The binder covers a patch of helices, loops and short stretches of strand, where exposed hydrophobic side chains lie among charged residues and accessible backbone groups. This surface belongs to 1-(5-phosphoribosyl)-5-((5-phosphoribosylamino)methylideneamino)imidazole-4-carboxamide isomerase from Alphaproteobacteria.

The target sequence, possibly one domain of the enzyme, is: MILFPAIDLKGGNCVRLIKGDMNESTVFNTSPGGQAAIFQSAGCKWLHVVDLDGAFAGRSINNEAIGSIIDSVKCPIQLGGGIRDLKSVEHWINRGISRVILGTAAMKNPEFVKREL

The starting binder is a 125-residue nanobody: QVQLVESGGGSVQAGGSLRLSCAASGNTDNNFPMGWFRQGPGKEREGVASIITILGKTYYTDSVKGRFTISQDNAKNTIYLQMNSLKPEDTAMYFCAGPYRGRGNLLSAKNFAYWGRGTQVTVSS

Predicted complex (target, then binder):
């Protein structure tokens, strides 16, 4: 079974939104890189990362948290939230991101887990 | 999660052409950077060409510039390597790789996460 876990970032932390509400969140890990490493150790083949602050603001906000994730794992990383032009896409790919989701599409389908059955 | 299958390899006389294909599966699109690598007998695996598919941006090692062209068909989740004016030194096992997961060098093998099994290209004098 291959997992495609997600890390949602708000205020530099890993959060879960309650019913998708940006004003209702629970921090479950203050170490985004640590959380990514946990998922990789559990056997994930891809990580989906969402910069929630970035999606709301229309530009990347959680750059240090994203960098920590990039530096902590080797598996492919998909990133969304606040990425709206090709210059930003190229920046993140050169930093180590494997796939970029443009605009608000990153907020859709927060469940990215796929089953190979 | 991503499975890569190369095809199109074979034997050809020097000066000839071949077109390699790499189909990506396990995901509905290949909008991540992908590349072609090769390994000759007794040599290390080297980057040949790569493409950032969402940007359409391509990279080539110097020895193939003007002879090889990497391209994509997003409807088929496939990338291609058109190899023209083939030389005996192009003889190698050719590998498809992706997604890119590194910093700055799209032709470095260590920056790519998943690999196909390879397809042999043999160019005779």
């Amino acid at each position: 079974m291959i997992l495609f876990p997600a890390i949602d970032l708000k205020g530099g932390n890993c959060v879960r939104l309650i019913k998708g509400d940006m004003n209702e969140s629970t921090v479950f890990n203050t170490s985004p890189g640590g959380q990514a490493a946990i998922f990789q150790s559990a056997g994930c083949k891809w990580l989906h990362v969402v910069d929630l602050d970035g999606a709301f603001a229309g530009r990347s906000i959680n750059n240090e948290a994203i960098g920590s994730i990039i530096d902590s794992v080797k598996c492919p990383i998909q990133l969304g939230g606040g990425i709206r032009d090709l210059k930003s896409v190229e920046h993140w790919i050169n930093r180590g991101i494997s796939r970029v989701i443009l605009g608000t599409a990153a907020m859709k389908n927060p469940e990215f887990v796929k089953r190979e059955l | 999660q991503v499975q890569l299958v190369e095809s199109g390899g074979g034997s050809v006389q020097a000066g000839g052409s071949l077109r390699l294909s790499c189909a990506a599966s396990g995901n509905t699109d290949n909008n991540f950077p992908m590349g072609w690598f090769r390994q000759g007998p007794g040599k290390e695996r080297e980057g040949v060409a790569s493409i950032i598919t969402i940007l359409g941006k391509t990279y080539y090692t110097d020895s193939v510039k003007g002879r090889f062209t990497i391209s994509q068909d997003n409807a088929k989740n496939t990338i291609y390597l058109q190899m023209n004016s083939l030389k005996p030194e192009d003889t190698a096992m050719y590998f498809c790789a992706g997604p890119y997961r590194g910093r700055g060098n799209l032709l470095s093998a260590k920056n790519f996460a998943y690999w196909g099994r390879g397809t042999q290209v043999t160019v005779s004098s």

Numbering runs sequentially along each chain rather than by an antibody scheme, and every substitution is in the binder, within the loops CDR1, CDR2 and CDR3. All structures and effects on binding are computed judgments from a model of the interface, not measurements.

The first trial applies N27→D + Y100→L + L106→K to the starting design. N27 in CDR1 has no stable contact. In CDR3, Y100 rests on target I93 and hydrogen-bonds through its backbone to target S98, while L106 grazes target N94. The combination is predicted to be advantageous and becomes the running best. D27 remains unengaged, L100 keeps only the backbone bond, and K106 hydrogen-bonds to target N94. That polar pairing may explain the gain, but no substitution is tested alone.

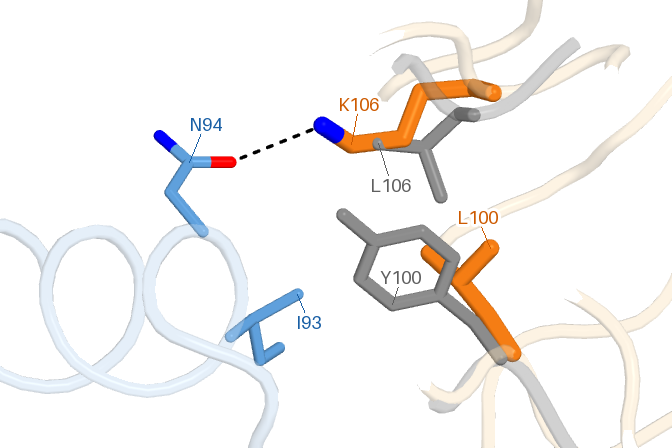
Y100→L and L106→K beside target I93 and N94, with old side chains gray, new ones orange and target residues blue. These views use one predicted model apiece and draw its polar contacts as dashes; a bond that most other predictions lack is treated as absent in the text.

Next comes R101→L in CDR3. The arginine hydrogen-bonds to the backbone of target I70, V73, C75 and G96, and lies against target C75, P76 and I77. The substitution is predicted to be severely damaging. Leucine touches target K74, C75 and P76 but makes none of those bonds, and binder K106 loses its bond too. Hydrophobic contact apparently cannot replace a guanidinium group that donates hydrogen bonds in several directions.

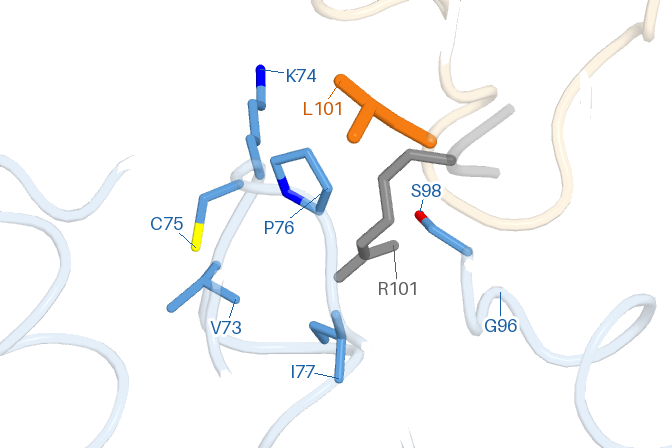
R101→L among target V73, K74, C75, P76 and G96.

R101→M replaces the same backbone-binding arginine with a flexible, unbranched side chain. This is predicted to be damaging, though less so than leucine. Methionine also lies along target K74, C75 and P76, and the same hydrogen bonds disappear. It probably imitates arginine's stem better, while still lacking the polar tip.

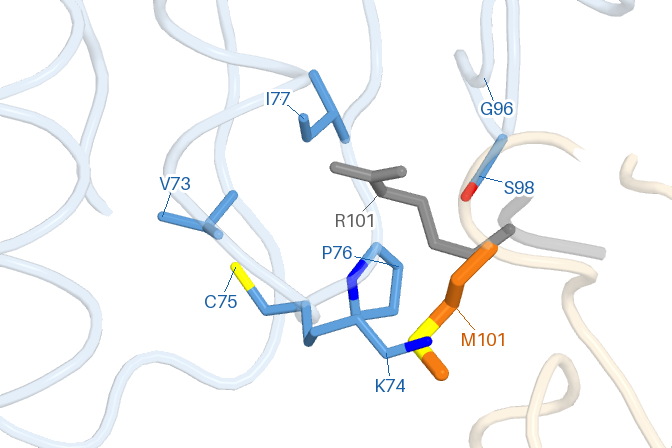
R101→M with target V73, K74, C75, P76 and G96.

P99→I + L100→S + Y114→I alters three CDR3 positions. P99 sits against target W46, P76 and S98, L100 bonds to target S98, and Y114 touches target P76 while hydrogen-bonding to the backbone of target K45. Together they are predicted to be strongly damaging. I99 retains target W46 and P76, and S100 keeps the backbone bond, but I114 disengages. Binder F32 also leaves target W46, and binder R101 and A113 leave target P76, suggesting that the whole hydrophobic cluster loosens.

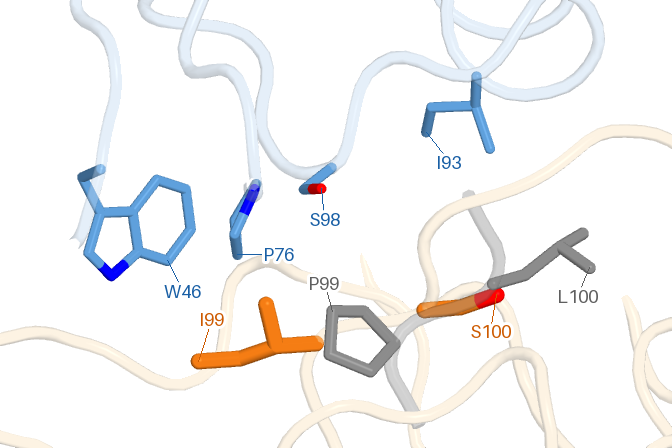
P99→I and L100→S near target W46, P76, I93 and S98.

In F32→Y + P99→G + R103→K, the CDR1 phenylalanine starts against target W46 and R99, the proline against target W46, P76 and S98, and the CDR3 arginine against target R95. The trial is predicted to be highly damaging. The model cannot place this binder reliably, so there are no new contacts to interpret. Extra flexibility from glycine is one possible cause among the three changes.

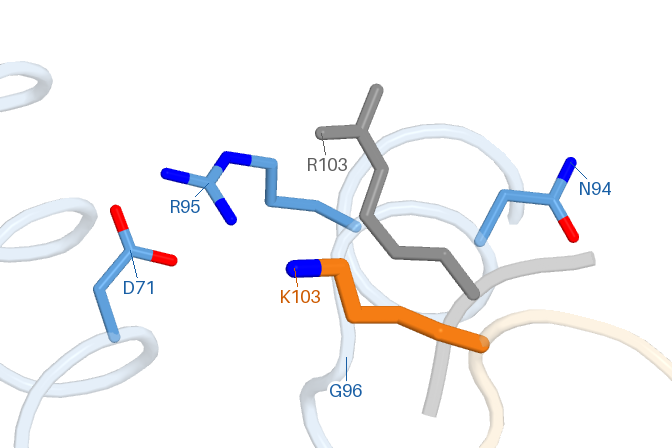
R103→K with target D71, N94, R95 and G96.

R103→M removes a positive charge from a side chain that leans on the likewise positive target R95. It is predicted to be tolerated, with essentially no change, and the running best keeps arginine. Methionine touches target G96 and binder Y114 gains contact with target K45, while binder R101 loses packing against target C75 and I77. Any relief of repulsion may be offset by that loss.

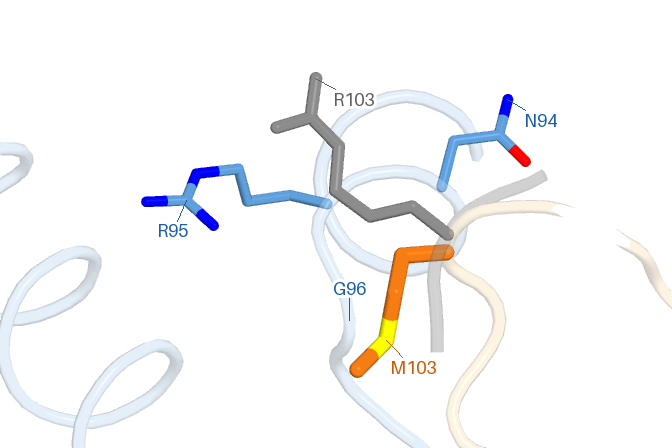
R103→M beside target N94, R95 and G96.

T28→Q lengthens a CDR1 residue that hydrogen-bonds to target R99. The predicted effect is neutral: the substitution is tolerated but not carried forward. Glutamine keeps the bond and also reaches target F4 and W46. The added contacts bring no evident benefit, perhaps because ordering a longer side chain has a cost.

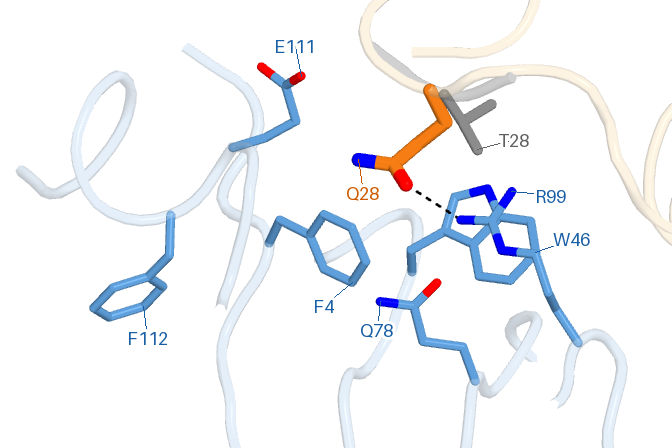
T28→Q near target F4, W46 and R99.

A113→V enlarges a CDR3 side chain that rests on target P76. This is predicted to be advantageous, and valine joins the running best. Its partner is still target P76, so the likely explanation is that two extra methyl groups cover the nonpolar proline ring more fully.

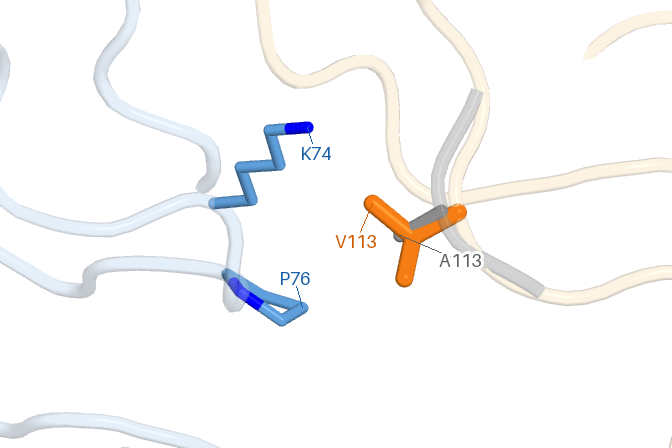
A113→V next to target K74 and P76.

G102→N adds a side chain where CDR3 only brushes target I93, N94 and G96. It is predicted to be very damaging. Asparagine makes only glancing contact with target I93 and G96, and neighbouring binder R101 loses packing against target C75 and I77. Glycine may permit a backbone shape that seats the arginine.

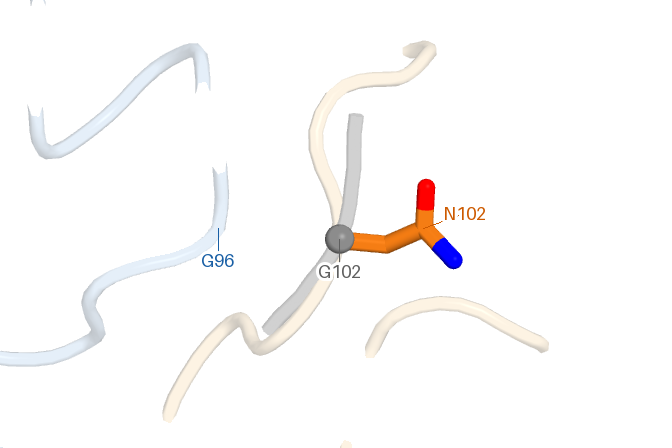
G102→N beside target G96.

G102→K + K106→Y + Y114→W changes that same glycine, the lysine bonded to target N94, and the tyrosine that meets target K45 and P76. The set is predicted to be severely damaging. K102 finds no lasting partner, Y106 preserves the bond to target N94, and W114 touches target K45 and P76 without the backbone hydrogen bond. Losing glycine could suffice, given the previous trial, but the effects cannot be separated.

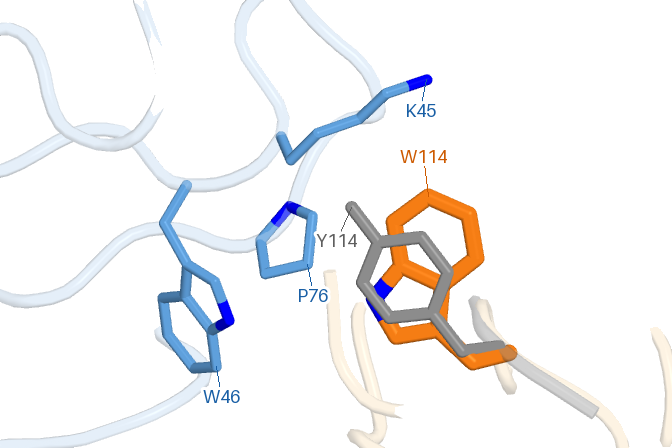
Y114→W with target K45, W46 and P76.

V113→D puts a carboxylate in place of the valine lying on target P76. The prediction is that this is strongly damaging, and no dependable binding arrangement emerges. Since alanine is accommodated here and valine is preferred, the likely problem is the cost of pulling a charge out of water against a nonpolar ring.

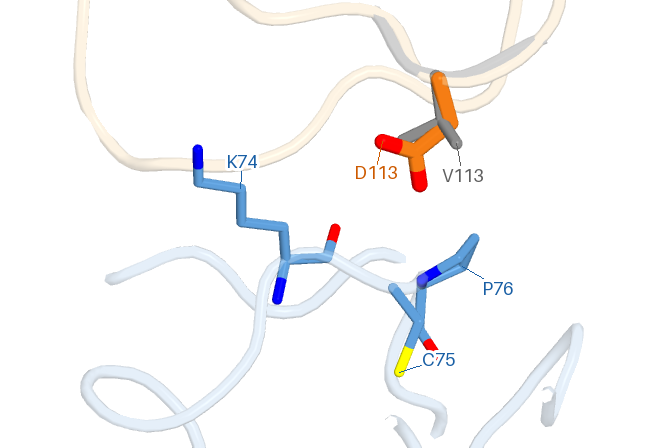
V113→D laid onto the earlier design's pose, near target K74, C75 and P76.

D27→N + N31→L + N111→Y restores one asparagine and replaces two others. Of the old residues, only N31 in CDR1 has a steady contact, a hydrogen bond to target R99. This trial is predicted to be highly damaging, and the binder's position becomes uncertain. Leucine's side chain cannot hydrogen-bond, which may matter, though tyrosine could also disturb CDR3.

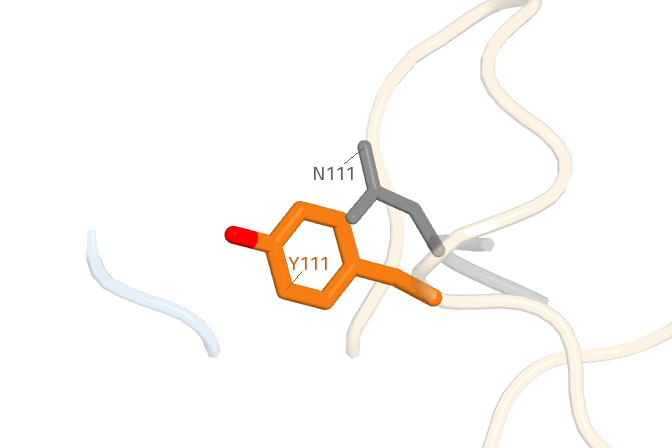
N111→Y laid onto the earlier design's pose, with no target residue close enough to draw.

P99→A changes only the proline nestled against target W46, P76 and S98. On its own, it is predicted to be severely damaging, with no reliable placement of the binder. Proline probably supplies both a fitted nonpolar surface and a backbone restraint that organizes CDR3.

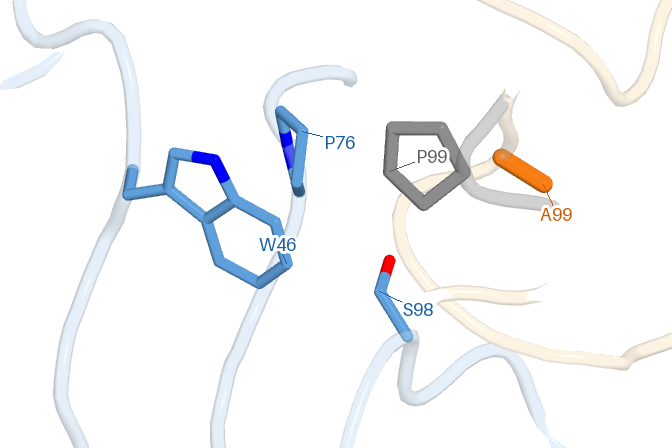
P99→A laid onto the earlier design's pose, among target W46, P76 and S98.

L100→I swaps isomers at the residue whose backbone bonds to target S98. The swap is predicted to be very damaging. The bond survives, binder D27 gains contact with target I2, and binder R101 loses contact with target I77. These small shifts do not explain so large an effect, although branching next to the backbone might strain the loop.

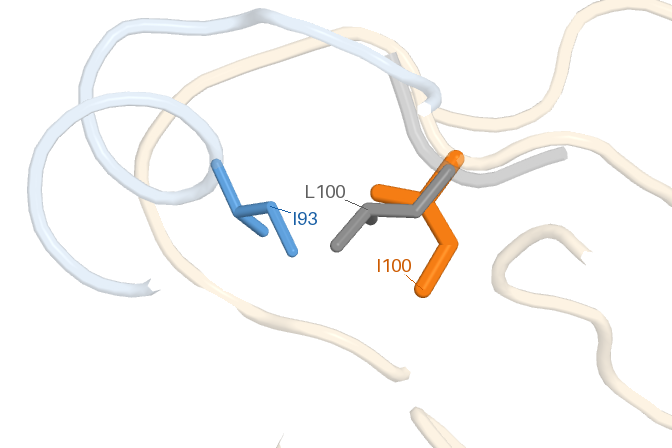
L100→I beside target I93.

D27→S + P99→Q + L100→H involves an unengaged CDR1 residue, the proline on target W46, P76 and S98, and the leucine bonded to target S98. The combination is predicted to be strongly damaging, and its contacts cannot be assigned with confidence. Removing proline is a plausible cause, since P99→A alone behaves similarly.

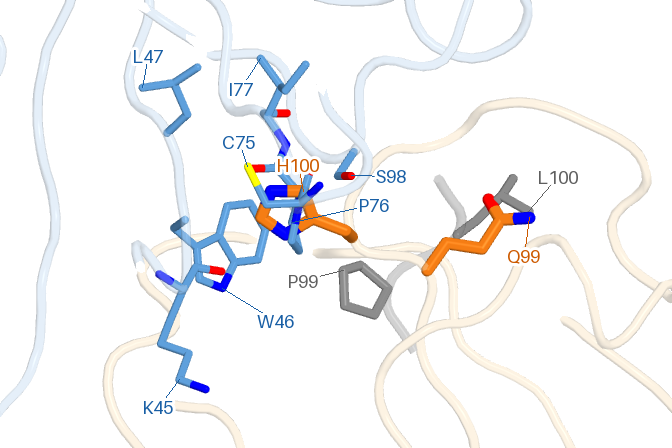
P99→Q and L100→H laid onto the earlier design's pose, near target W46, P76 and S98.

F32→N + L55→I + K106→P spans all three loops. F32 lies on target W46, L55 in CDR2 covers target V89, E90 and I93, and K106 bonds to target N94. These substitutions are predicted to be highly damaging, leaving no trustworthy model of the complex. A lost aromatic ring, altered branching and a newly constrained backbone could each contribute.

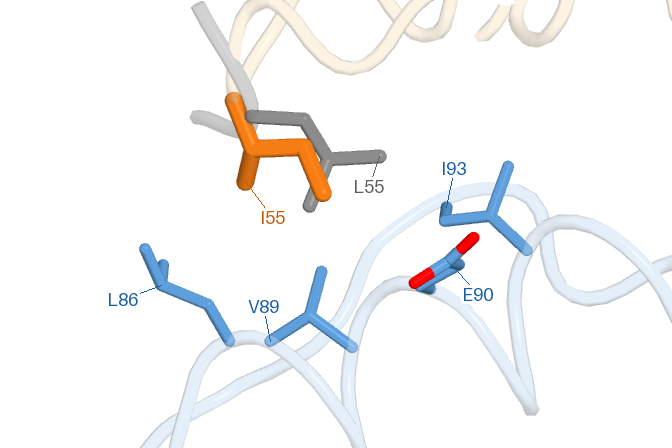
L55→I with target L86, V89, E90 and I93.

The overall best design carries N27→D + Y100→L + L106→K + A113→V. It is predicted to bind much better than the starting nanobody, with moderate confidence in the modelled interface.

Its sequence is: QVQLVESGGGSVQAGGSLRLSCAASGDTDNNFPMGWFRQGPGKEREGVASIITILGKTYYTDSVKGRFTISQDNAKNTIYLQMNSLKPEDTAMYFCAGPLRGRGNKLSAKNFVYWGRGTQVTVSS

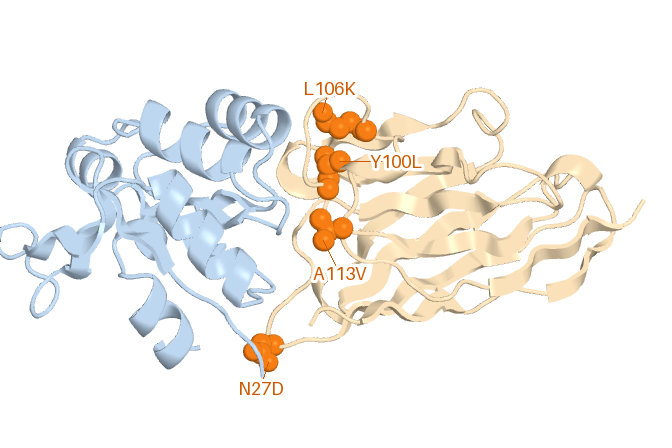
The final complex, with the target pale blue, the binder pale orange and side chains that differ from the start as orange spheres.

For this target, the predictions favor a closely fitted CDR3. Single substitutions support proline at binder position 99 against target W46 and P76, leucine over isoleucine at 100, arginine at 101 to hydrogen-bond with the target backbone, and glycine at 102. At binder position 113, they favor a compact hydrophobic side chain on target P76, with valine ahead of alanine.

Other preferences are less certain because they rest on combined substitutions or modelled contacts alone. Binder F32 and Y114 provide aromatic contact with target W46 and P76, while binder N31 and K106 offer hydrogen bonds to target R99 and N94. In CDR2, hydrophobic I52, I54 and L55 cover the target helix around V89 and I93, and binder K57 forms a salt bridge with target E90.

Binder positions 28 and 103 each accept a replacement without predicted gain. The predictions argue against putting a negative charge at 113, trading the hydrogen bonds of R101 for hydrophobic contact, or assuming that a conservative substitution is harmless anywhere from 99 to 102.